Researcher: The target is a nucleotide pyrophosphohydrolase from an Acidobacteriota bacterium, possibly just one domain of it: MSLLPLTPPQSSDSNTNWRDLYRAALLELDPSKLAQRVAEAESAVTAKANELFRNGDGNSEESEDLSDALYALQALRSVLKHASTTVDKPNDMEVA

The starting minibinder is: NATVAIKIIAIIASVILGIRELKRYLRKKKKKSLKELEELVESAGDIIDSAVEEHEDELSDEEKEIVEEPVDLFYEVVEDALEKLKKQ

Predicted complex (target, then binder):
């Protein structure tokens, strides 16, 4: 049994939990849940990135990971947005 | 196909995480083990390129453009990780 390795006091739905939210988004197999996972992760990532920047930690390893995560989450969001506009697609969009 | 694009992005993102972790591990061990990172990067690049190429027909032009952003990030992360290990 691990100690409560735990980082300082925090809640699981706070911005200190951004890595868990990010991993959940990357591993979400249910398309109906993916959009929510991506939105939650992006919000937490953005909030944490702003916190680090305000505290002068914008060049930390965590800041690097947050930047990577934001890129990936925005790509996922873009695909999901594109998919919602093409679900009702005419055939000529696919045939080109 | 959105499902295909999502899977490719998730693979790239996971690979990027792995590269970051390996770089930090090698720095913590105070190793100049560029060979290990270079081998991982080459394998990861082959996997990413193959995944995109194998599924190219299933991606719309917009999906291809979206996927290119994480691909570009992967190569930037690689360059940064290698540079930092050389400097230690």
């Amino acid at each position: 049994m691990s100690l409560l390795p735990l980082t300082p006091p925090q809640s699981s739905d706070s911005n200190t939990n951004w890595r868990d939210l990010y991993r959940a988004a990357l591993l979400e197999l249910d398309p109906s849940k993916l959009a929510q996972r991506v939105a939650e992760a992006e919000s937490a990532v953005t909030a944490k990135a702003n916190e680090l920047f305000r505290n002068g930690d914008g060049n930390s390893e965590e800041s690097e990971d947050l930047s990577d995560a934001l890129y990936a989450l925005q790509a996922l969001r873009s695909v999901l947005k594109h998919a919602s506009t093409t679900v009702d697609k005419p055939n000529d969009m696919e045939v080109a | 196909n959105a499902t295909v694009a999502i899977k490719i992005i998730a693979i790239i993102a996971s690979v990027i995480l792995g590269i970051r972790e390996l770089k930090r591990y090698l720095r913590k061990k105070k190793k100049k083990s560029l060979k290990e990172l270079e081998e991982l990067v080459e394998s990861a690049g082959d996997i990413i390129d193959s995944a995109v190429e194998e599924h190219e027909d299933e991606l719309s032009d917009e999906e291809k453009e979206i996927v290119e952003e994480p691909v570009d990030l992967f190569y930037e992360v690689v360059e940064d990780a290698l540079e930092k290990l050389k400097k230690q």

Modeller: All structures here, and all verdicts on whether binding rises, falls or holds, are computed rather than measured.

Researcher: What's the likely effect of valine in place of the binder's Pro70, which rests against the target's Ala75?

Modeller: Likely a large loss in binding. No reliable complex emerges, perhaps because branched valine fits poorly at this point in helix 3. The starting design remains the incumbent, the best so far, on which each mutant is built.

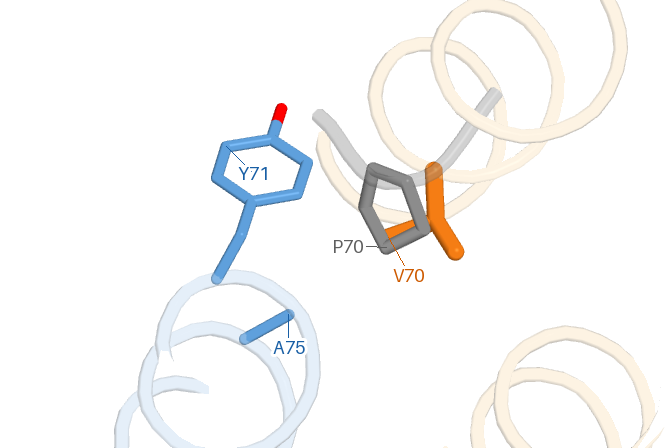
Valine in place of Pro70 near the target's Tyr71 and Ala75, with the old side chain gray, the new one orange and target residues blue. Dashes in these pictures mark polar contacts in a single prediction; a bond that most other predictions lack is treated as absent in the text.

Researcher: Ile6 touches the target's Leu34, Leu76 and Val79, and Ser60 hydrogen-bonds to its His82. Does valine in place of both improve binding?

Modeller: No, predicted binding is far worse. Val6 no longer reaches Val79, and Val60 touches His82 but cannot form the side-chain hydrogen bond. Either loss could matter.

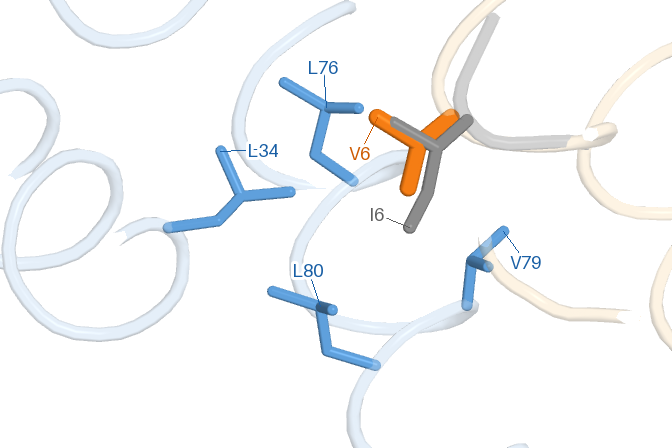
Valine in place of Ile6, with the target's Leu34, Leu76, Val79 and Leu80.

Researcher: Glu63 lies against the target's His82, and Ile66 against its Ala75, Ser78 and Val79. What do aspartate in place of Glu63 and leucine in place of Ile66 do to affinity?

Modeller: They reduce it in the prediction. The shorter Asp63 only grazes the target, and Leu66 loses Ala75. Contacts elsewhere shift both ways, but a looser fit along helix 3 may explain the decline.

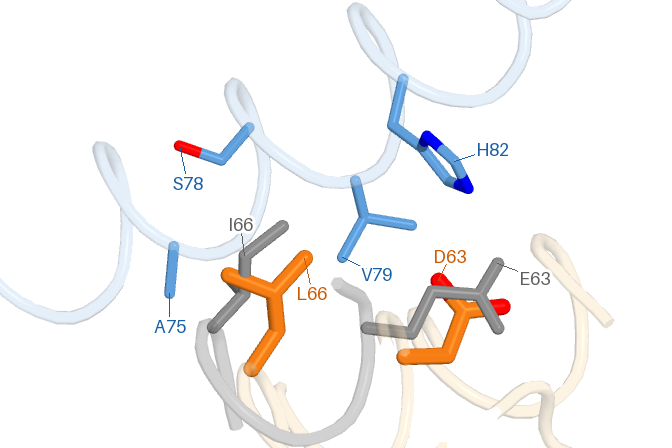
Aspartate in place of Glu63 and leucine in place of Ile66, with the target's Ala75, Ser78, Val79 and His82.

Researcher: Arg20 forms salt bridges with the target's Glu64 and Asp68, while Val77 brushes Asp68. Might lysine in place of Arg20, with asparagine in place of Val77, bind more poorly?

Modeller: Yes, much poorer binding is expected. Lys20 pairs with Asp65 and Asp68, abandoning Glu64, and Asn77 remains peripheral. The binder's Ile16 also loses Asp68. Arginine's broad charged tip may span these acids better, though either replacement could be responsible.

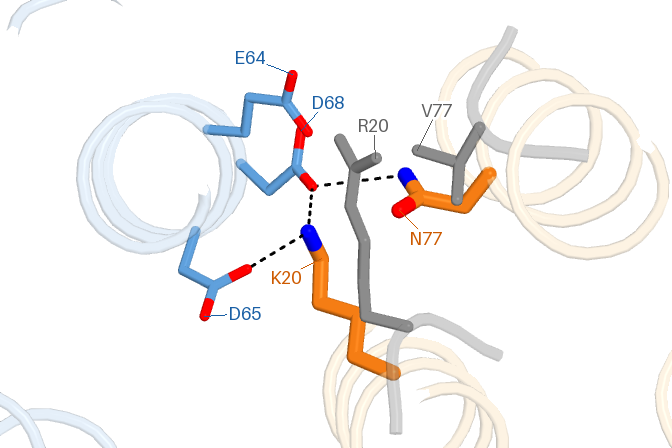
Lysine in place of Arg20 and asparagine in place of Val77, with the target's Glu64, Asp65 and Asp68.

Researcher: Explain what asparagine in place of Leu73 does. The leucine sits against the target's Asp68 and Tyr71.

Modeller: It leaves predicted binding about the same. Asn73 keeps Tyr71 and hydrogen-bonds to Asp68, plausibly offsetting the lost hydrophobic surface. The incumbent stays.

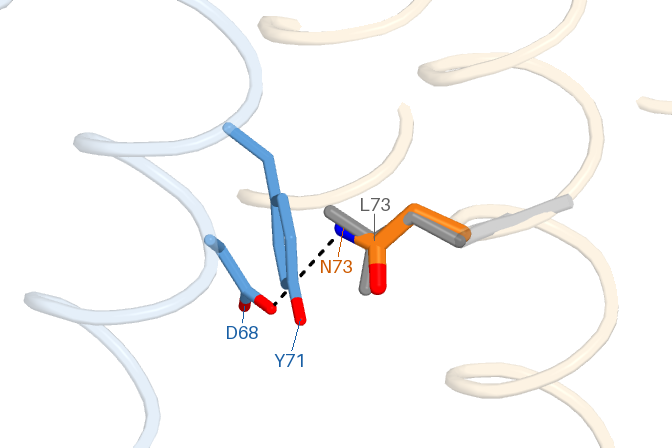
Asparagine in place of Leu73, with the target's Asp68 and Tyr71.

Researcher: Ala13 contacts the target's Leu26, and Glu62 hydrogen-bonds to its His82. What's the likely effect of glutamine in place of Ala13 and arginine in place of Glu62?

Modeller: Likely a severe loss, with no dependable binding arrangement. Glutamine may crowd a snug hydrophobic spot, or the charge reversal may disturb the histidine contact.

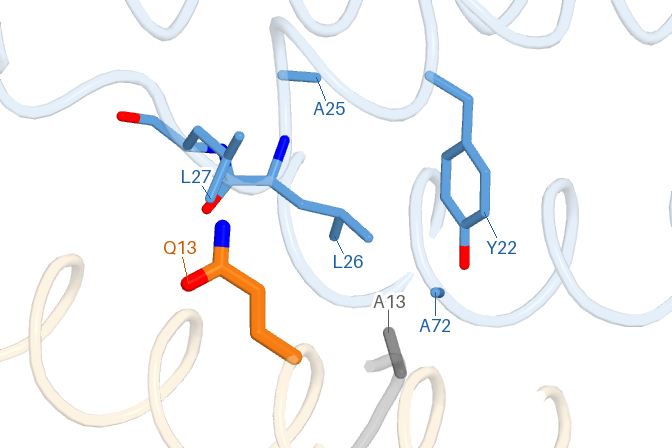
Glutamine in place of Ala13, overlaid on the incumbent's pose, with the target's Tyr22, Ala25, Leu26, Leu27 and Ala72.

Researcher: Arg24 forms salt bridges with the target's Glu61, Glu64 and Asp65, though it also lies near its Arg19. Does tyrosine in place of Arg24 help?

Modeller: No, modelled binding falls sharply. Tyr24 hydrogen-bonds to Glu64, Asp65 and the backbone of Glu61, but it is neutral. This acidic cluster apparently wants positive charge as well as hydrogen bonds.

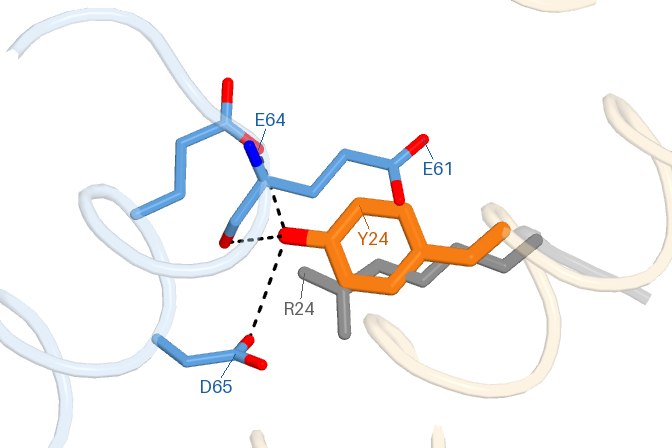
Tyrosine in place of Arg24, with the target's Glu61, Glu64 and Asp65.

Researcher: What do alanine in place of Ile6 and methionine in place of Arg20 do to affinity? Those residues meet the target's Leu34, Leu76 and Val79, and its Glu64 and Asp68, respectively.

Modeller: They greatly reduce predicted affinity, leaving no trustworthy complex. Hydrophobic bulk and a positive charge go together, so their costs cannot be separated.

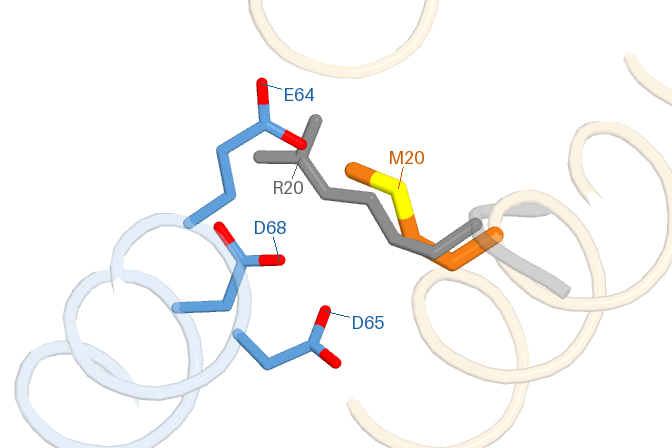
Methionine in place of Arg20, overlaid on the incumbent's pose, with the target's Glu64, Asp65 and Asp68.

Researcher: Ala5 touches the target's Val79, and Ala10 just reaches its Leu26. Might tyrosine in place of Ala5, with tryptophan in place of Ala10, weaken binding?

Modeller: Yes, far weaker binding is expected, and the binder finds no convincing placement. One or both rings may hold helix 1 away from the target.

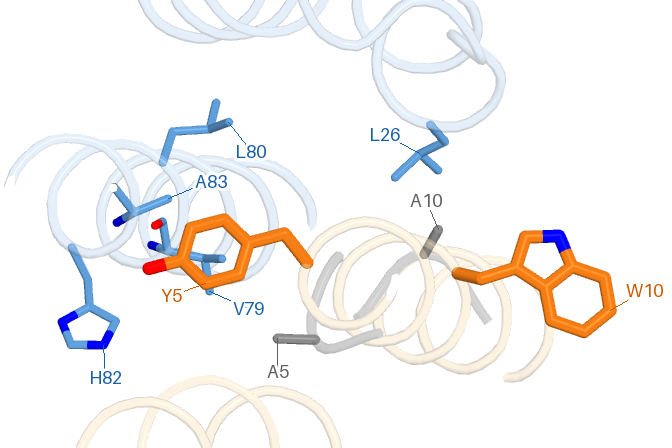
Tyrosine in place of Ala5 and tryptophan in place of Ala10, overlaid on the incumbent's pose, with the target's Leu26, Val79, Leu80, His82 and Ala83.

Researcher: Explain what lysine in place of both Ala2 and Ile16 does. Ala2 skims the target's Val79 and Ala83, and Ile16 leans on its Asp68.

Modeller: It badly impairs predicted binding, and the docking becomes uncertain. Lysine might seem suited to Asp68, but either new charge could be awkward to bury.

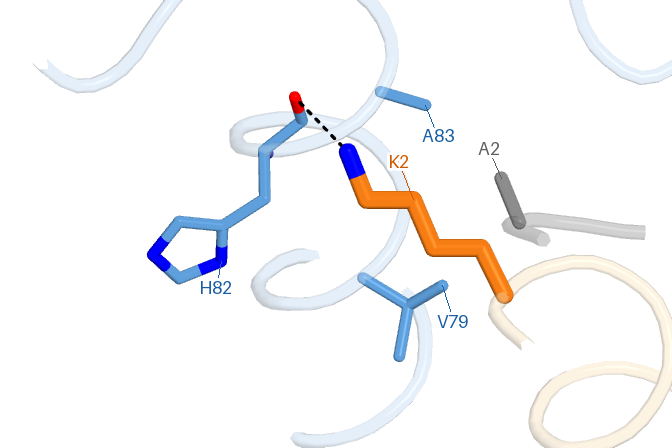
Lysine in place of Ala2, with the target's Val79, His82 and Ala83.

Researcher: What's the likely effect of valine in place of Leu17, which contacts the target's Tyr22, together with tyrosine in place of the salt-bridging Arg24?

Modeller: Likely a heavy loss. Val17 still touches Tyr22, while Tyr24 merely rests on the target's Glu61. That tyrosine was very costly alone, so valine's share is unknown.

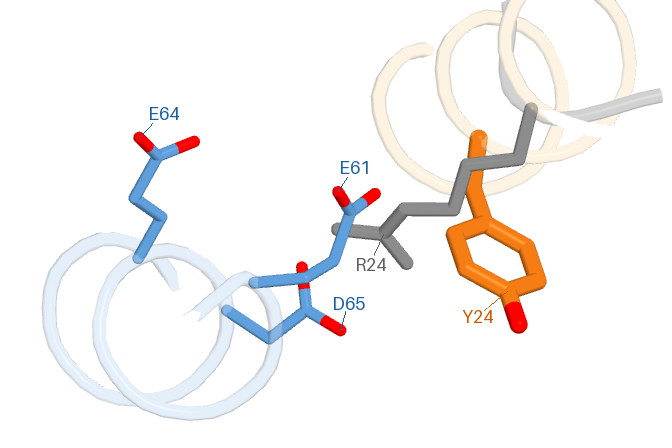
Tyrosine in place of Arg24, with the target's Glu61, Glu64 and Asp65.

Researcher: Does leucine in place of Ala10, at the edge of the target's Leu26, improve binding?

Modeller: No, predicted binding is much worse, with no credible complex. As with the tryptophan mutant, this suggests too little room for a large side chain.

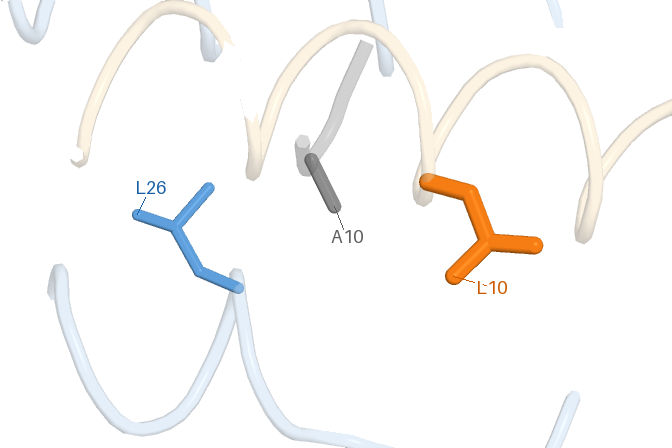
Leucine in place of Ala10, overlaid on the incumbent's pose, with the target's Leu26.

Researcher: What does methionine in place of Leu17, beside the target's Tyr22, do to affinity?

Modeller: It raises predicted affinity, and this mutant becomes the incumbent. Met17 keeps the same partner, so the contacts don't explain the gain. Its flexible, sulfur-containing chain may settle better against the aromatic ring.

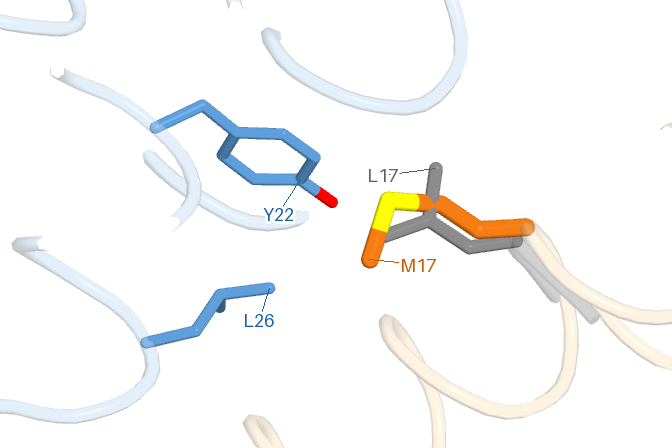
Methionine in place of Leu17, with the target's Tyr22 and Leu26.

Researcher: Lys28 has no lasting target contact, and Pro70 touches the target's Ala75. Might arginine in place of Lys28, with asparagine in place of Pro70, bind more poorly?

Modeller: No, it should bind better, and both replacements join Met17 in the incumbent. Arg28 still has no stable partner, while Asn70 meets the target's Tyr71. The binder's Ile6 gains the target's Leu80, and Leu73 loses Asp68. Unbranched at its first side-chain carbon, asparagine may fit where valine did not, but neither replacement can be credited alone.

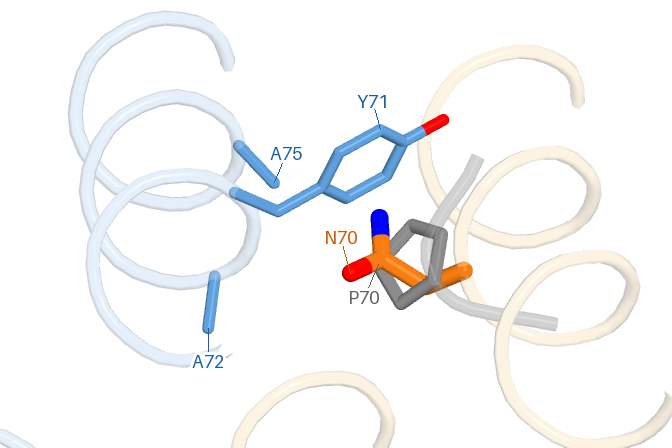
Asparagine in place of Pro70, with the target's Tyr71, Ala72 and Ala75.

Researcher: Explain what histidine in place of Ala5, against the target's Val79, does.

Modeller: It severely impairs predicted binding, giving no well-defined complex. Together with the earlier tyrosine mutant, this suggests a ring is too bulky here.

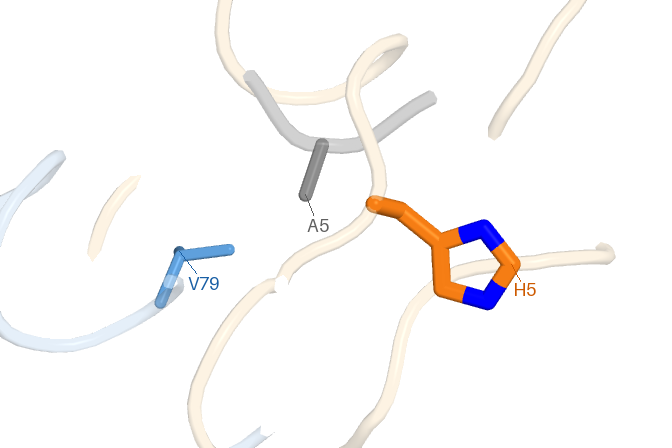
Histidine in place of Ala5, overlaid on the incumbent's pose, with the target's Val79.

Researcher: What's the likely effect of methionine in place of Thr3, which makes no consistent target contact?

Modeller: Likely no real change. Met3 reaches the target's Pro31, while the binder's Arg24 loses its salt bridge to Glu61, so the effects may cancel. The incumbent stays.

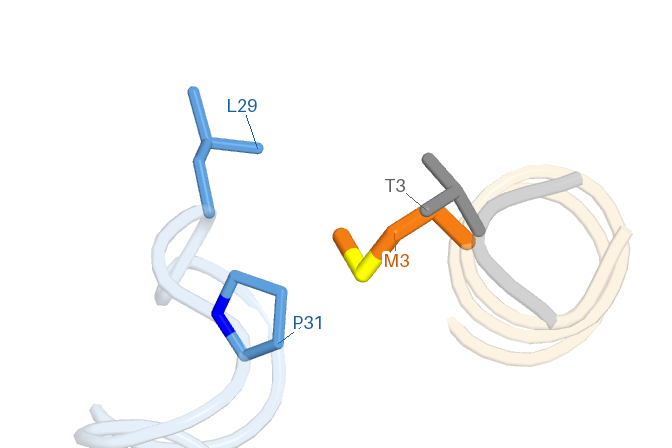
Methionine in place of Thr3, with the target's Leu29 and Pro31.

Researcher: Which design is best overall?

Modeller: The one carrying Met17, Arg28 and Asn70, which has a confidently modelled interface and is predicted to bind better than the start: NATVAIKIIAIIASVIMGIRELKRYLRRKKKKSLKELEELVESAGDIIDSAVEEHEDELSDEEKEIVEENVDLFYEVVEDALEKLKKQ

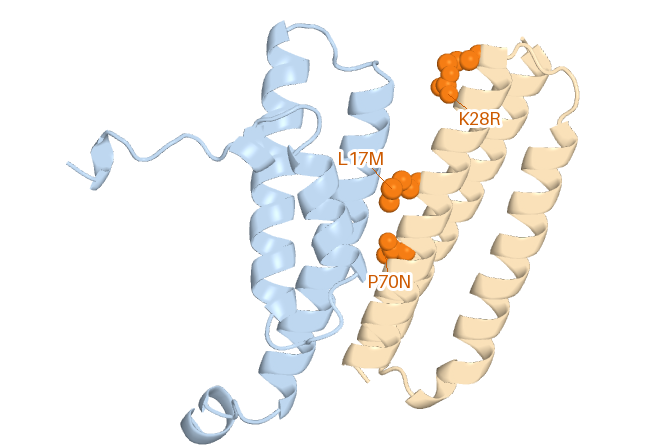
The whole final complex, with the target pale blue, the binder pale orange and side chains that differ from the start as orange spheres.

Researcher: What does this target want from a binder?

Modeller: The predictions favor a close hydrophobic fit beside positive charge. On binder helix 1, they favor Ile6 and Ile9 against the target's patch around Leu76, methionine at 17 against its Tyr22, and small residues at 5, 10 and probably 13. Arginines at 20 and 24 serve the target's Glu61, Glu64, Asp65 and Asp68.

On helix 3, they favor keeping Glu62 by the target's His82 and Ile66 against its Ala75, Ser78 and Val79. Asparagine at 70, seen only alongside Arg28, meets the target's Tyr71, and position 73 accepts leucine or asparagine.

The clearest things to avoid are bulk at 5 or 10, loss of the charge at 24, and valine at 70. Shrinking Ile6 or replacing Arg20 also looks risky, although that evidence comes only from paired replacements.